The target is the uncharacterized protein C9 of Swinepox virus.

Target sequence: MNRNMWIVLSCVLYMIYICNGRDVLLYPPHKKTNKVIVKCNGYTNSTYSILYWMVGNNNTFVEQLNSDHYKEKKYNSTEKNEHMYKLRTDLIIYNITSEMEMTKLTCVLSDIYTPIKASIILNNLWSCLNTTQV

Starting nanobody, numbered sequentially along the chain: EVQLVESGGGVVQPGGSLRLSCAASGFTISSYVMYWYRQAAGIERELIARITPDGSTEYVDSVKGRFTISRDNSENTMYLQMNSLRAEDTGLYYCAAKNKDTGLAAGYLYWGQGTLVTVSS

Modelled complex:
Amino acid sequence: MNRNMWIVLSCVLYMIYICNGRDVLLYPPHKKTNKVIVKCNGYTNSTYSILYWMVGNNNTFVEQLNSDHYKEKKYNSTEKNEHMYKLRTDLIIYNITSEMEMTKLTCVLSDIYTPIKASIILNNLWSCLNTTQV
Amino acid sequence: EVQLVESGGGVVQPGGSLRLSCAASGFTISSYVMYWYRQAAGIERELIARITPDGSTEYVDSVKGRFTISRDNSENTMYLQMNSLRAEDTGLYYCAAKNKDTGLAAGYLYWGQGTLVTVSS
């Protein structure tokens, strides 16, 4: 296994395994400037769970940002089997700036129990992947 | 247009009571799961209570026995009765509504704007 494949695998596993052992998974997007989609999957035993995105260190809801740059696309839950449901919420980022690449993005699976979260800073992901292109 | 409008927030002493209302417009809450969230300054919001269309309720441990969620489908309004209030209950209180019906729609989850509750002596 060469050096570049090992580094790429490490970056991807790091992003996935931050969520591993919890019911929230983030899927790393490719770098683009016009439209970036950060996919979040939540896995839950309850149809009452809520999956949503927050932006920034002050944890602002996407719907409260009043921004043309951030949109959230929610999908209805799909049942994996009789006791497990999959939720999906995409964070859509238009015309991303350097400041936005440094902004913490957090996906939250919320229910009566302790929420499960996964976070990403796109600059950190994309800097790691750029290193692997050597 | 769909709206959720919270009201009933205010300033209250520890041990006091408040009743919050969440009035819905642009949809009927009868088939929706209704939620109360709260957010203290500098902290992420947290779910504190939910009520199903059939009236089943659940609460986080920190509010059990003190808070009561209820709904009045004929008034298209959800309520939160808050008793024995503590300083840590201070924050913005948001209502939310979720419809479990199928369909790819960005609006199947709605949020209100929040009402401020301040518990201070």

All structures and binding outcomes here are computed predictions, not measurements.

The first mutant carries G107I, at a CDR3 glycine with no stable contact to the target. Predicted binding is enhanced, and the mutant becomes the incumbent, the design on which further swaps are made. Ile107 rests against target Asn76, and binder Asp101 gains hydrogen bonds to target Asn76 and Ser77, while binder Lys100 and Tyr108 lose some packing. The added side chain probably supplies contact surface and restrains a flexible loop.

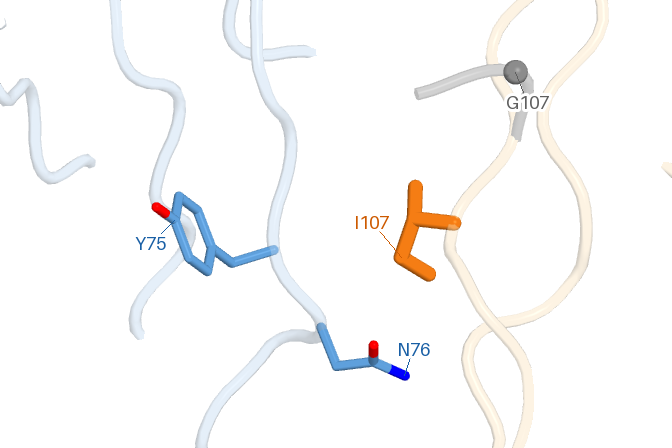
G107I is shown near target Tyr75 and Asn76, with the old binder laid onto the new pose, the old side chain gray, the new one orange and target residues blue. Here and below, any dashes link polar atoms that lie close in one sampled model; the text follows the consensus of the predictions, so the two can differ.

E58A, K100N and A106E are applied together. Binder Glu58 lies against target Ile112, Lys100 now has no steady partner, and Ala106 grazes target Asn76. Carrying these swaps, the binder is expected to attach more firmly, and all three are kept. Ala58 retains the Ile112 contact, Asn100 brushes target Thr47 and Tyr48, and Glu106 meets target Lys73. Binder Asp101 loses its hydrogen bonds, but the backbones of Ala105 and Ile107 now pair with those of target Asn76 and Lys74. This pairing may underlie the gain, though no single swap can be credited.

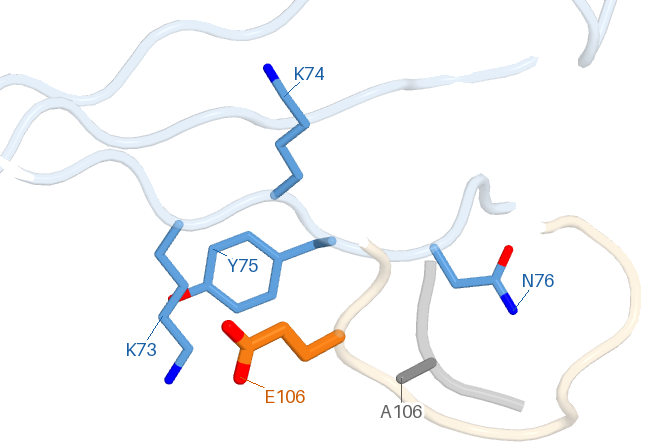
A106E is shown with target Lys73, Lys74, Tyr75 and Asn76.

K98L removes a CDR3 lysine that hydrogen-bonds to the backbone of target Thr47 and Ser49. Versus the incumbent, the mutant is predicted to bind about equally well, and it is not adopted. Leu98 only skims target Ser49 and Ile50, while binder Tyr37 and Leu109 gain packing against target Tyr52. The lysine's bonds appear dispensable, or are offset by that packing.

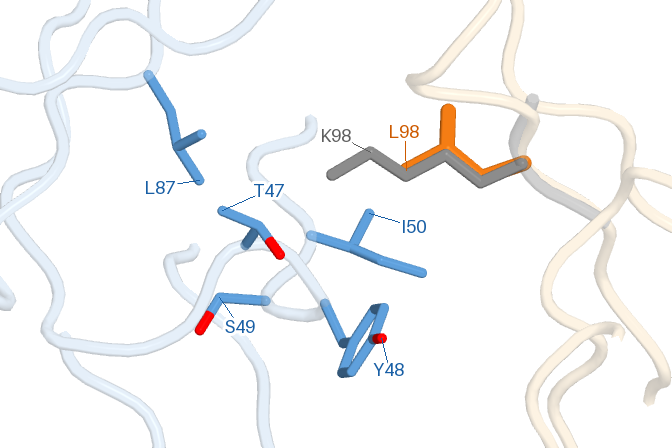
K98L is shown with target Thr47, Tyr48, Ser49 and Ile50.

The next mutant combines T52V, A105E and I107V. Thr52, in CDR2, contacts target Tyr48, while Ala105 and Ile107 provide the backbone pairing, with Ile107 lying along target residues 74 to 76. The modelled interaction keeps roughly the strength of the incumbent, which stays. Val52 still meets Tyr48 and the pairing survives, although binder Arg50 loses its salt bridge to target Asp111. Valine is branched like both residues it replaces, which may explain the tolerance.

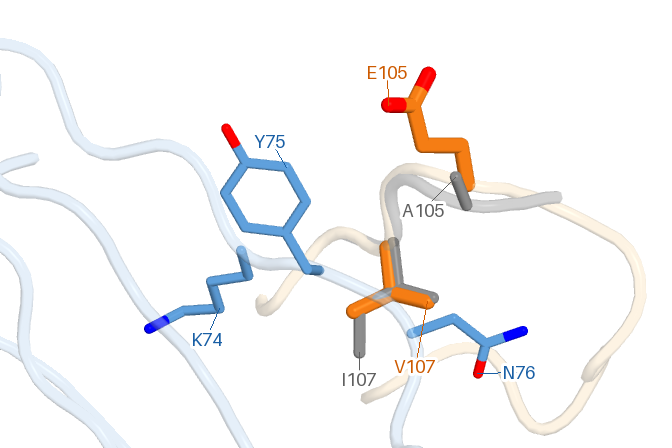
I107V and A105E are shown beside target Lys74, Tyr75 and Asn76.

R50V, T52M and I107W replace two CDR2 residues touching target Tyr48, including the arginine paired with target Asp111, and enlarge the isoleucine beside target Tyr75. When they are applied, contact with the target is predicted to weaken, so they are dropped. Val50 and Met52 still reach Tyr48, and Trp107 adds hydrogen bonds to target Tyr75 and Asn76. However, the salt bridge is gone and binder Val33 leaves Tyr48. Such losses may outweigh the new bonds.

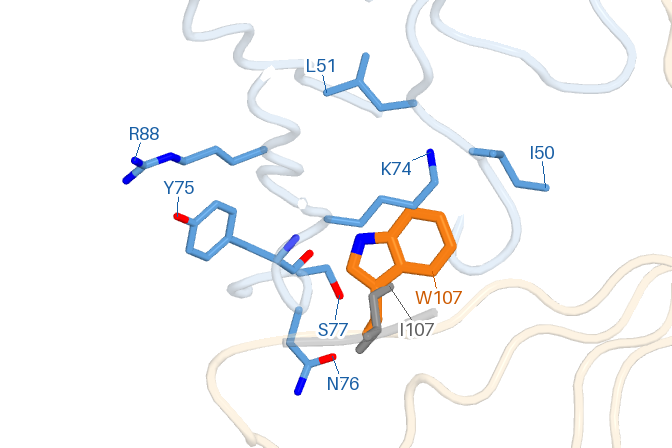
I107W is shown among target residues including Ile50, Lys74, Tyr75 and Asn76.

Here T52M, A58D and I107T are examined, at binder sites touching target Tyr48, Ile112 and residues 74 to 76, respectively. Computed binding is diminished, and the incumbent stands. Met52 stays on Tyr48, Asp58 scarcely reaches Ile112, and Thr107 exchanges packing for hydrogen bonds. Placing polar groups at two nonpolar contacts is a plausible cost, although the methionine shared with the previous mutant may also contribute.

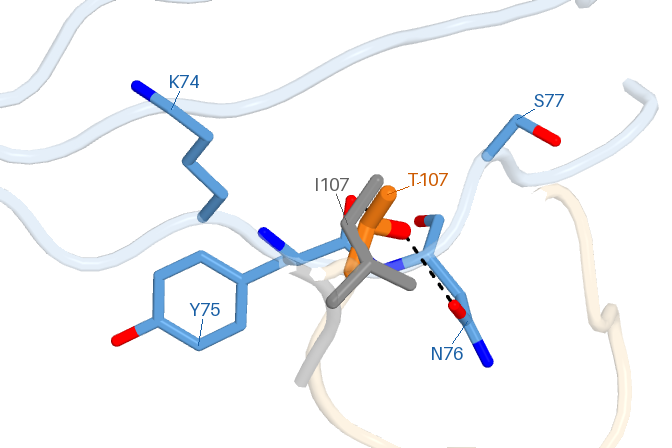
I107T is shown with target Lys74, Tyr75, Asn76 and Ser77.

R50V is now combined with A105I and L109E. Arg50 contacts target Tyr48 and Asp111, Ala105 pairs with target Asn76, and Leu109 lies against target Ile50 and Lys74. With these swaps the binder is expected to attach with about equal firmness, and none is retained. Val50 forfeits the Asp111 salt bridge, Ile105 keeps the backbone bond, and Glu109 leaves Ile50 but forms a salt bridge with Lys74. One charge pair may compensate for the other, or the original pair may contribute little.

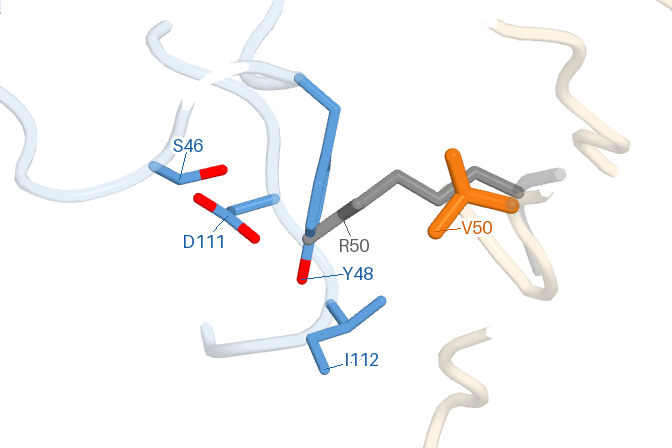
R50V is shown with target Ser46, Tyr48, Asp111 and Ile112.

Y108I alters a CDR3 tyrosine that no longer makes a lasting target contact. Versus the incumbent, it binds about equally well in the prediction and is set aside. Ile108 likewise finds no partner, and only neighboring contacts shift. This side chain seems to lie outside the working interface.

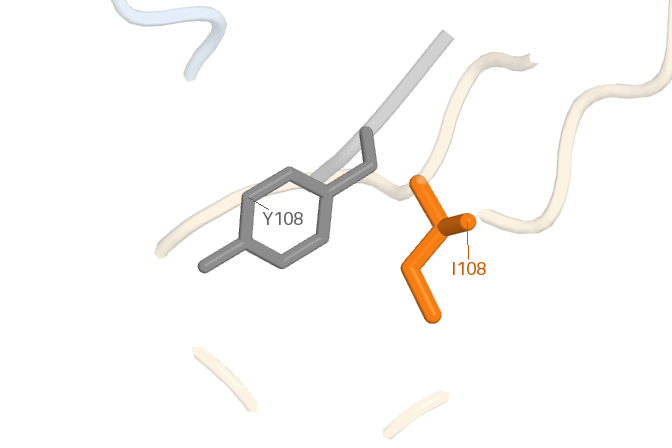
Y108I is shown with no target residue close enough to be drawn.

R50L, Y59I and T102Q change the arginine that contacts target Tyr48 and Asp111, along with residues that lightly touch target Ile112 and Asn76. The predicted interaction loses strength against the incumbent, and the mutant is discarded. Leu50 holds neither of the arginine's partners, Ile59 remains marginal, and Gln102 bonds to Asn76 through its backbone. Binder Leu47 also leaves Ile112, and Ala105 loses its backbone pairing, so the cost may be spread across both regions.

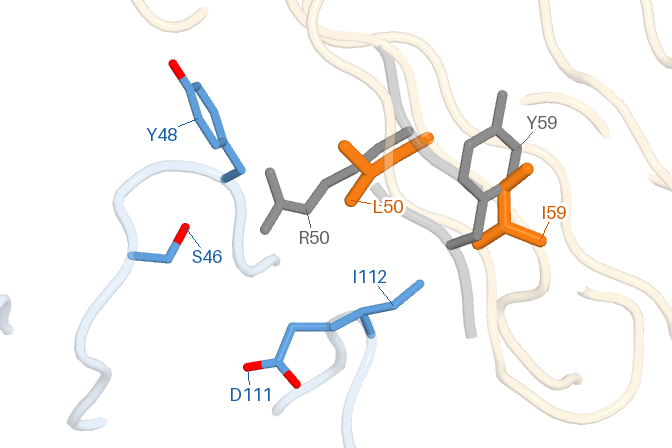
R50L and Y59I are shown near target Tyr48, Asp111 and Ile112.

T52F, S56R and A105E affect the threonine on target Tyr48, a CDR2 serine without a stable contact, and the alanine paired with target Asn76. When they are applied, modelled binding weakens, and the incumbent is kept. Phe52 contacts Tyr48, but binder Arg50 no longer does. Arg56 remains unengaged, and Glu105 keeps the pairing while reaching target Tyr75. Because A105E was tolerated in an earlier combination, crowding by the phenylalanine is a reasonable, unproven explanation.

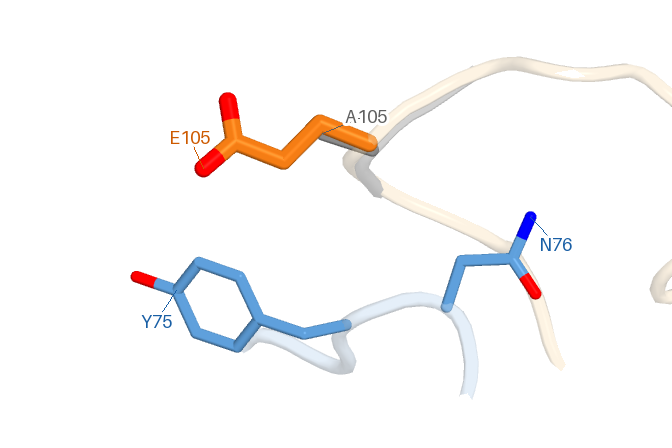
A105E is shown beside target Tyr75 and Asn76.

Here T52G, K98L and G103S are examined. Thr52 touches target Tyr48, Lys98 bonds to the backbone of target Thr47 and Ser49, and Gly103 grazes target Asn76. Predicted binding is slightly enhanced, making this mutant the incumbent. The new residues make only faint contacts, but binder Pro53 now packs against Tyr48, Asp54 hydrogen-bonds to it, and the Asp101 backbone bonds to Asn76. Removing the threonine side chain may let CDR2 settle around the tyrosine. K98L alone was neutral, and the other two swaps are not separated.

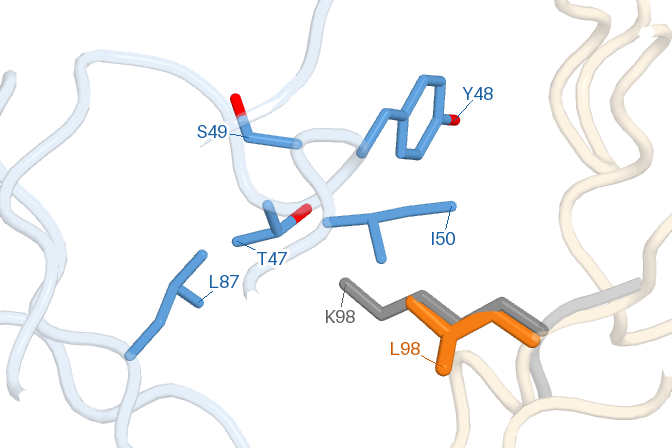
K98L is shown near target Thr47, Tyr48, Ser49, Ile50 and Leu87.

V33M, Y35W and I107Y enlarge three contacting residues. In CDR1, Val33 touches target Tyr48, while Tyr35 bonds to its backbone and packs against it and target Ile50; Ile107 lines target residues 74 to 76. Carrying these swaps, the binder is expected to attach far less firmly, and they are rejected. Met33 and Trp35 preserve the CDR1 contacts, but Tyr107 retains only target Asn76 and loses the backbone bond to target Lys74. Binder Pro53 also leaves Tyr48. The combined bulk probably disturbs how the loops sit.

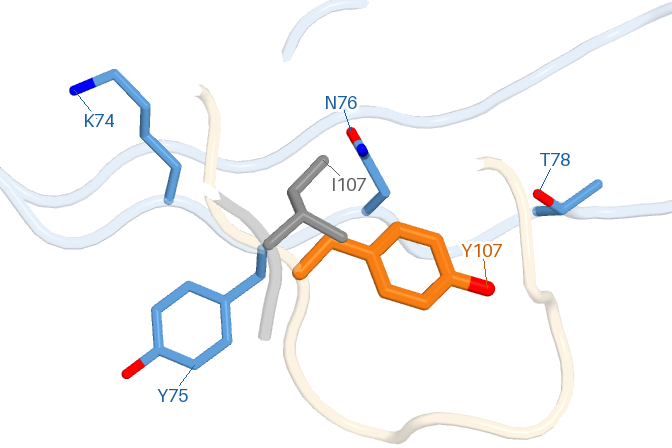
I107Y is shown with target Lys74, Tyr75, Asn76 and Thr78.

G52V, A58S and L98Q replace the glycine skimming target Tyr48, the alanine on target Ile112, and the leucine brushing target Ser49 and Ile50. Versus the incumbent, this mutant is predicted to bind worse and is not kept. Ser58 maintains its contact, and Gln98 makes only glancing ones. Val52 packs against Tyr48, while binder Pro53 and Asp54 lose their hold on it. This fits the idea that a side chain at position 52 keeps its neighbors from the ring.

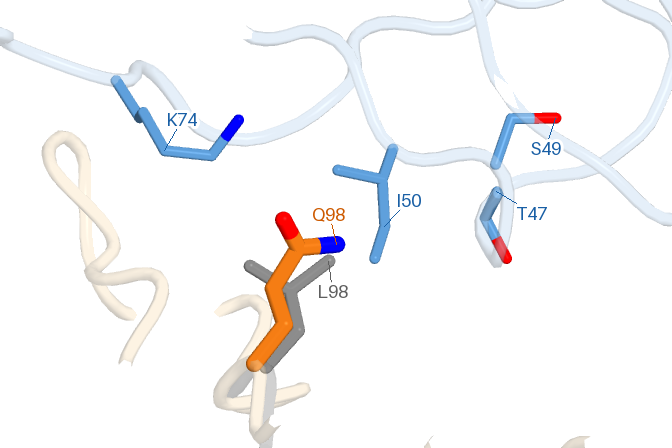
L98Q is shown with target Thr47, Ser49, Ile50 and Lys74.

I107L changes only the branching of the residue lying along target Lys74, Tyr75 and Asn76. The computed interaction keeps about the same strength, so isoleucine stays. Leu107 preserves the backbone bond to Lys74 and packs against Tyr75 and Asn76. A medium aliphatic side chain seems sufficient here, whatever its exact shape.

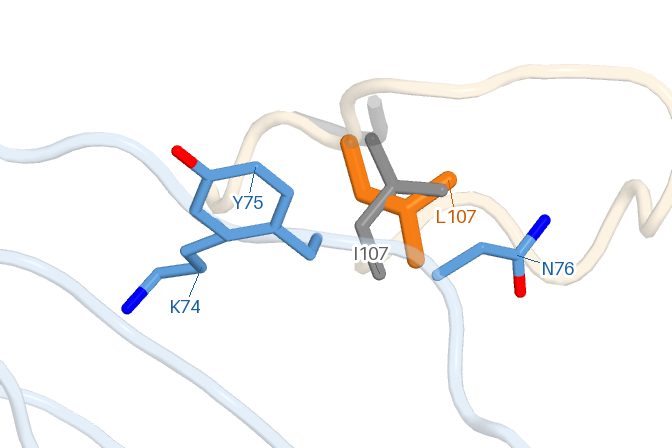
I107L is shown beside target Lys74, Tyr75 and Asn76.

T102Y places an aromatic ring where a CDR3 threonine just reaches target Asn76. When it is applied, binding is expected to persist essentially unchanged, and the incumbent remains. Tyr102 only brushes target Thr47, Asn76 and Ser77, suggesting a peripheral site. Binder Ala105 loses its backbone bond, so that bond alone appears not to be decisive.

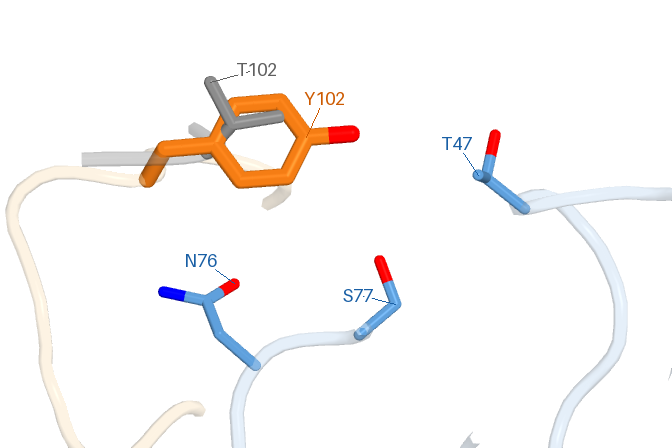
T102Y is shown with target Thr47, Asn76 and Ser77.

Here A105W is examined, at the alanine whose backbone pairs with target Asn76. Predicted binding is largely unaffected, and the swap is not carried forward. Trp105 keeps the pairing and adds packing against target Tyr75. The contacts do not explain why this extra surface brings no benefit.

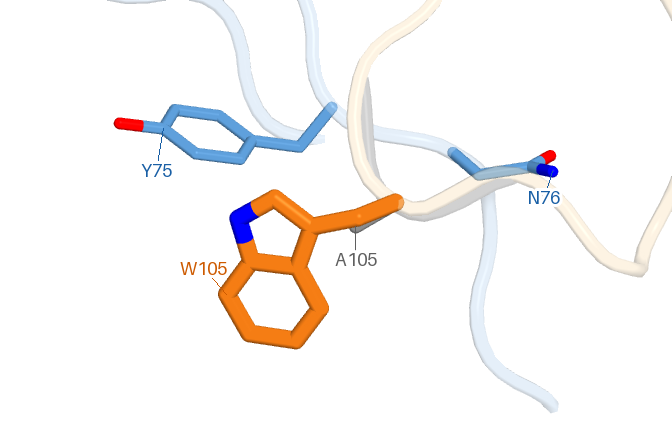
A105W is shown next to target Tyr75 and Asn76.

A105Q puts a polar side chain on the same partner of target Asn76. Carrying it, the binder is modelled to attach with similar firmness, and alanine is retained. Gln105 makes the same backbone bond and nothing more. The position probably acts through its main chain, which would account for its tolerance of very different side chains.

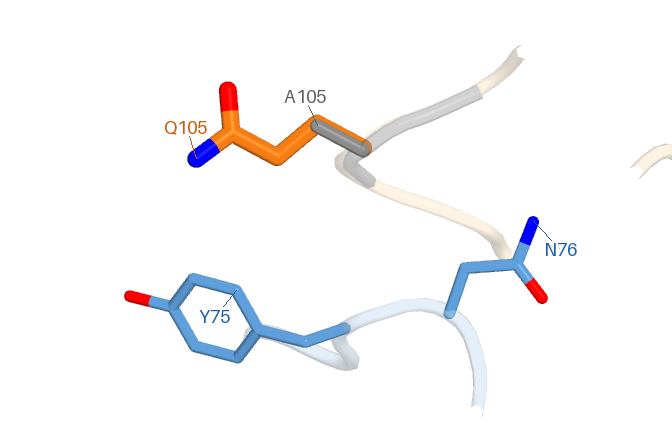
A105Q is shown with target Tyr75 and Asn76.

Y35F, R50M and D54L each remove a polar group. Tyr35 hydrogen-bonds to the backbone of target Tyr48, Asp54 also bonds to that residue, and Arg50 lies against it while pairing with target Asp111. The predicted interaction loses a great deal of strength against the incumbent, and the swaps are dropped. Phe35 retains only target Ile50, Leu54 disengages, and Met50 packs without a salt bridge. A new bond from binder Ser56 to Tyr48 and a salt bridge from Glu106 to target Lys73 do not compensate. The polar network around Tyr48 appears important, though its members are not tested separately.

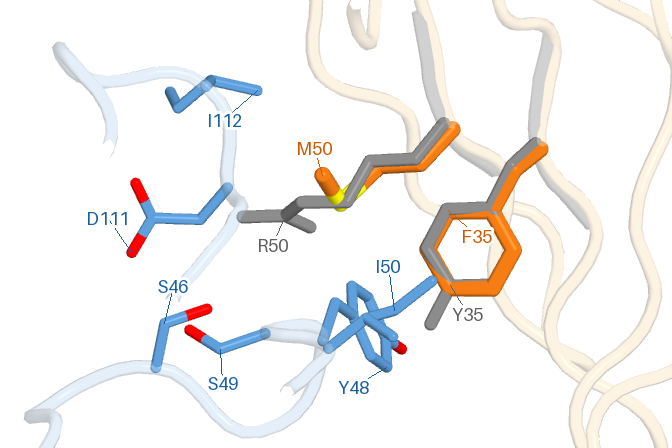
R50M and Y35F are shown among target residues including Tyr48, Ile50, Asp111 and Ile112.

G52W, P53M and I107D alter the glycine and proline beside target Tyr48 and the isoleucine along target residues 74 to 76. When they are applied, contact with the target is predicted to weaken sharply, and the incumbent holds. Trp52 packs against Tyr48 and hydrogen-bonds to it, but binder Met53 and Val33 do not engage it. Asp107 loses the backbone pairing and scarcely reaches target Lys74. Crowding in CDR2 and a charge at a packing site in CDR3 may both contribute.

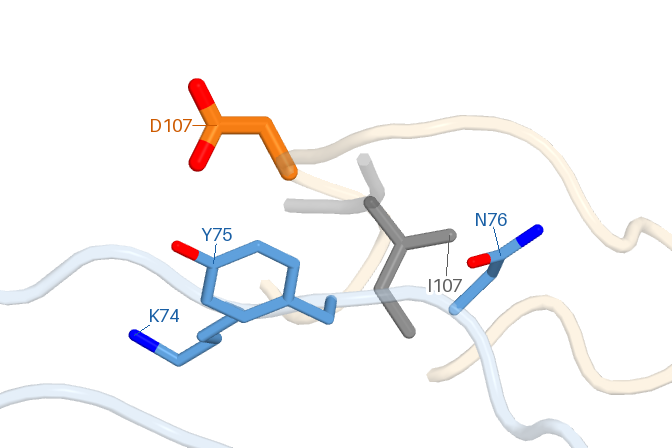
I107D is shown near target Lys74, Tyr75 and Asn76.

The best design overall carries T52G, E58A, K98L, K100N, G103S, A106E and G107I. It is predicted to bind far better than the starting nanobody, and its interface is modelled with confidence.

Final sequence: EVQLVESGGGVVQPGGSLRLSCAASGFTISSYVMYWYRQAAGIERELIARIGPDGSTAYVDSVKGRFTISRDNSENTMYLQMNSLRAEDTGLYYCAALNNDTSLAEIYLYWGQGTLVTVSS

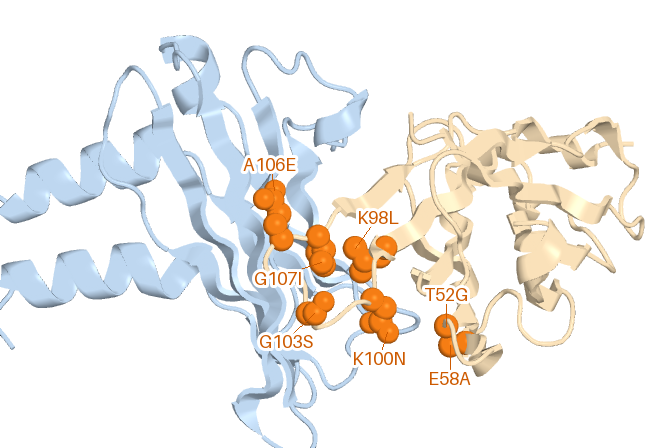
The whole final complex is shown with the target pale blue, the binder pale orange and the side chains that differ from the start as orange spheres.

The predictions favor a binder that surrounds target Tyr48 and runs its CDR3 backbone along target Lys74 to Asn76. Around Tyr48, they favor compact packing from binder Val33 and Pro53, hydrogen bonds from Tyr35 and Asp54, and Arg50 reaching target Asp111, with Gly52 apparently leaving room. In CDR3, the clearest preference is for isoleucine or leucine at position 107, while positions 102, 105 and 108 tolerate the single swaps tried. The framework adds charge pairs, from Glu44 to target Lys117 and from Arg45 to target Glu63, and aromatic contacts, with Tyr37 on target Ile50 and Trp111 on target Phe61. Nonpolar binder Leu47, Ala58 and Val60 cover target Ile112.

The predictions disfavor bulk at binder position 52, aromatic or polar residues at 107, enlarging 33 and 35 together, and stripping the polar groups from 35, 50 and 54. These cautions come from combined swaps, so each is less certain than the predicted benefit of an aliphatic side chain at 107.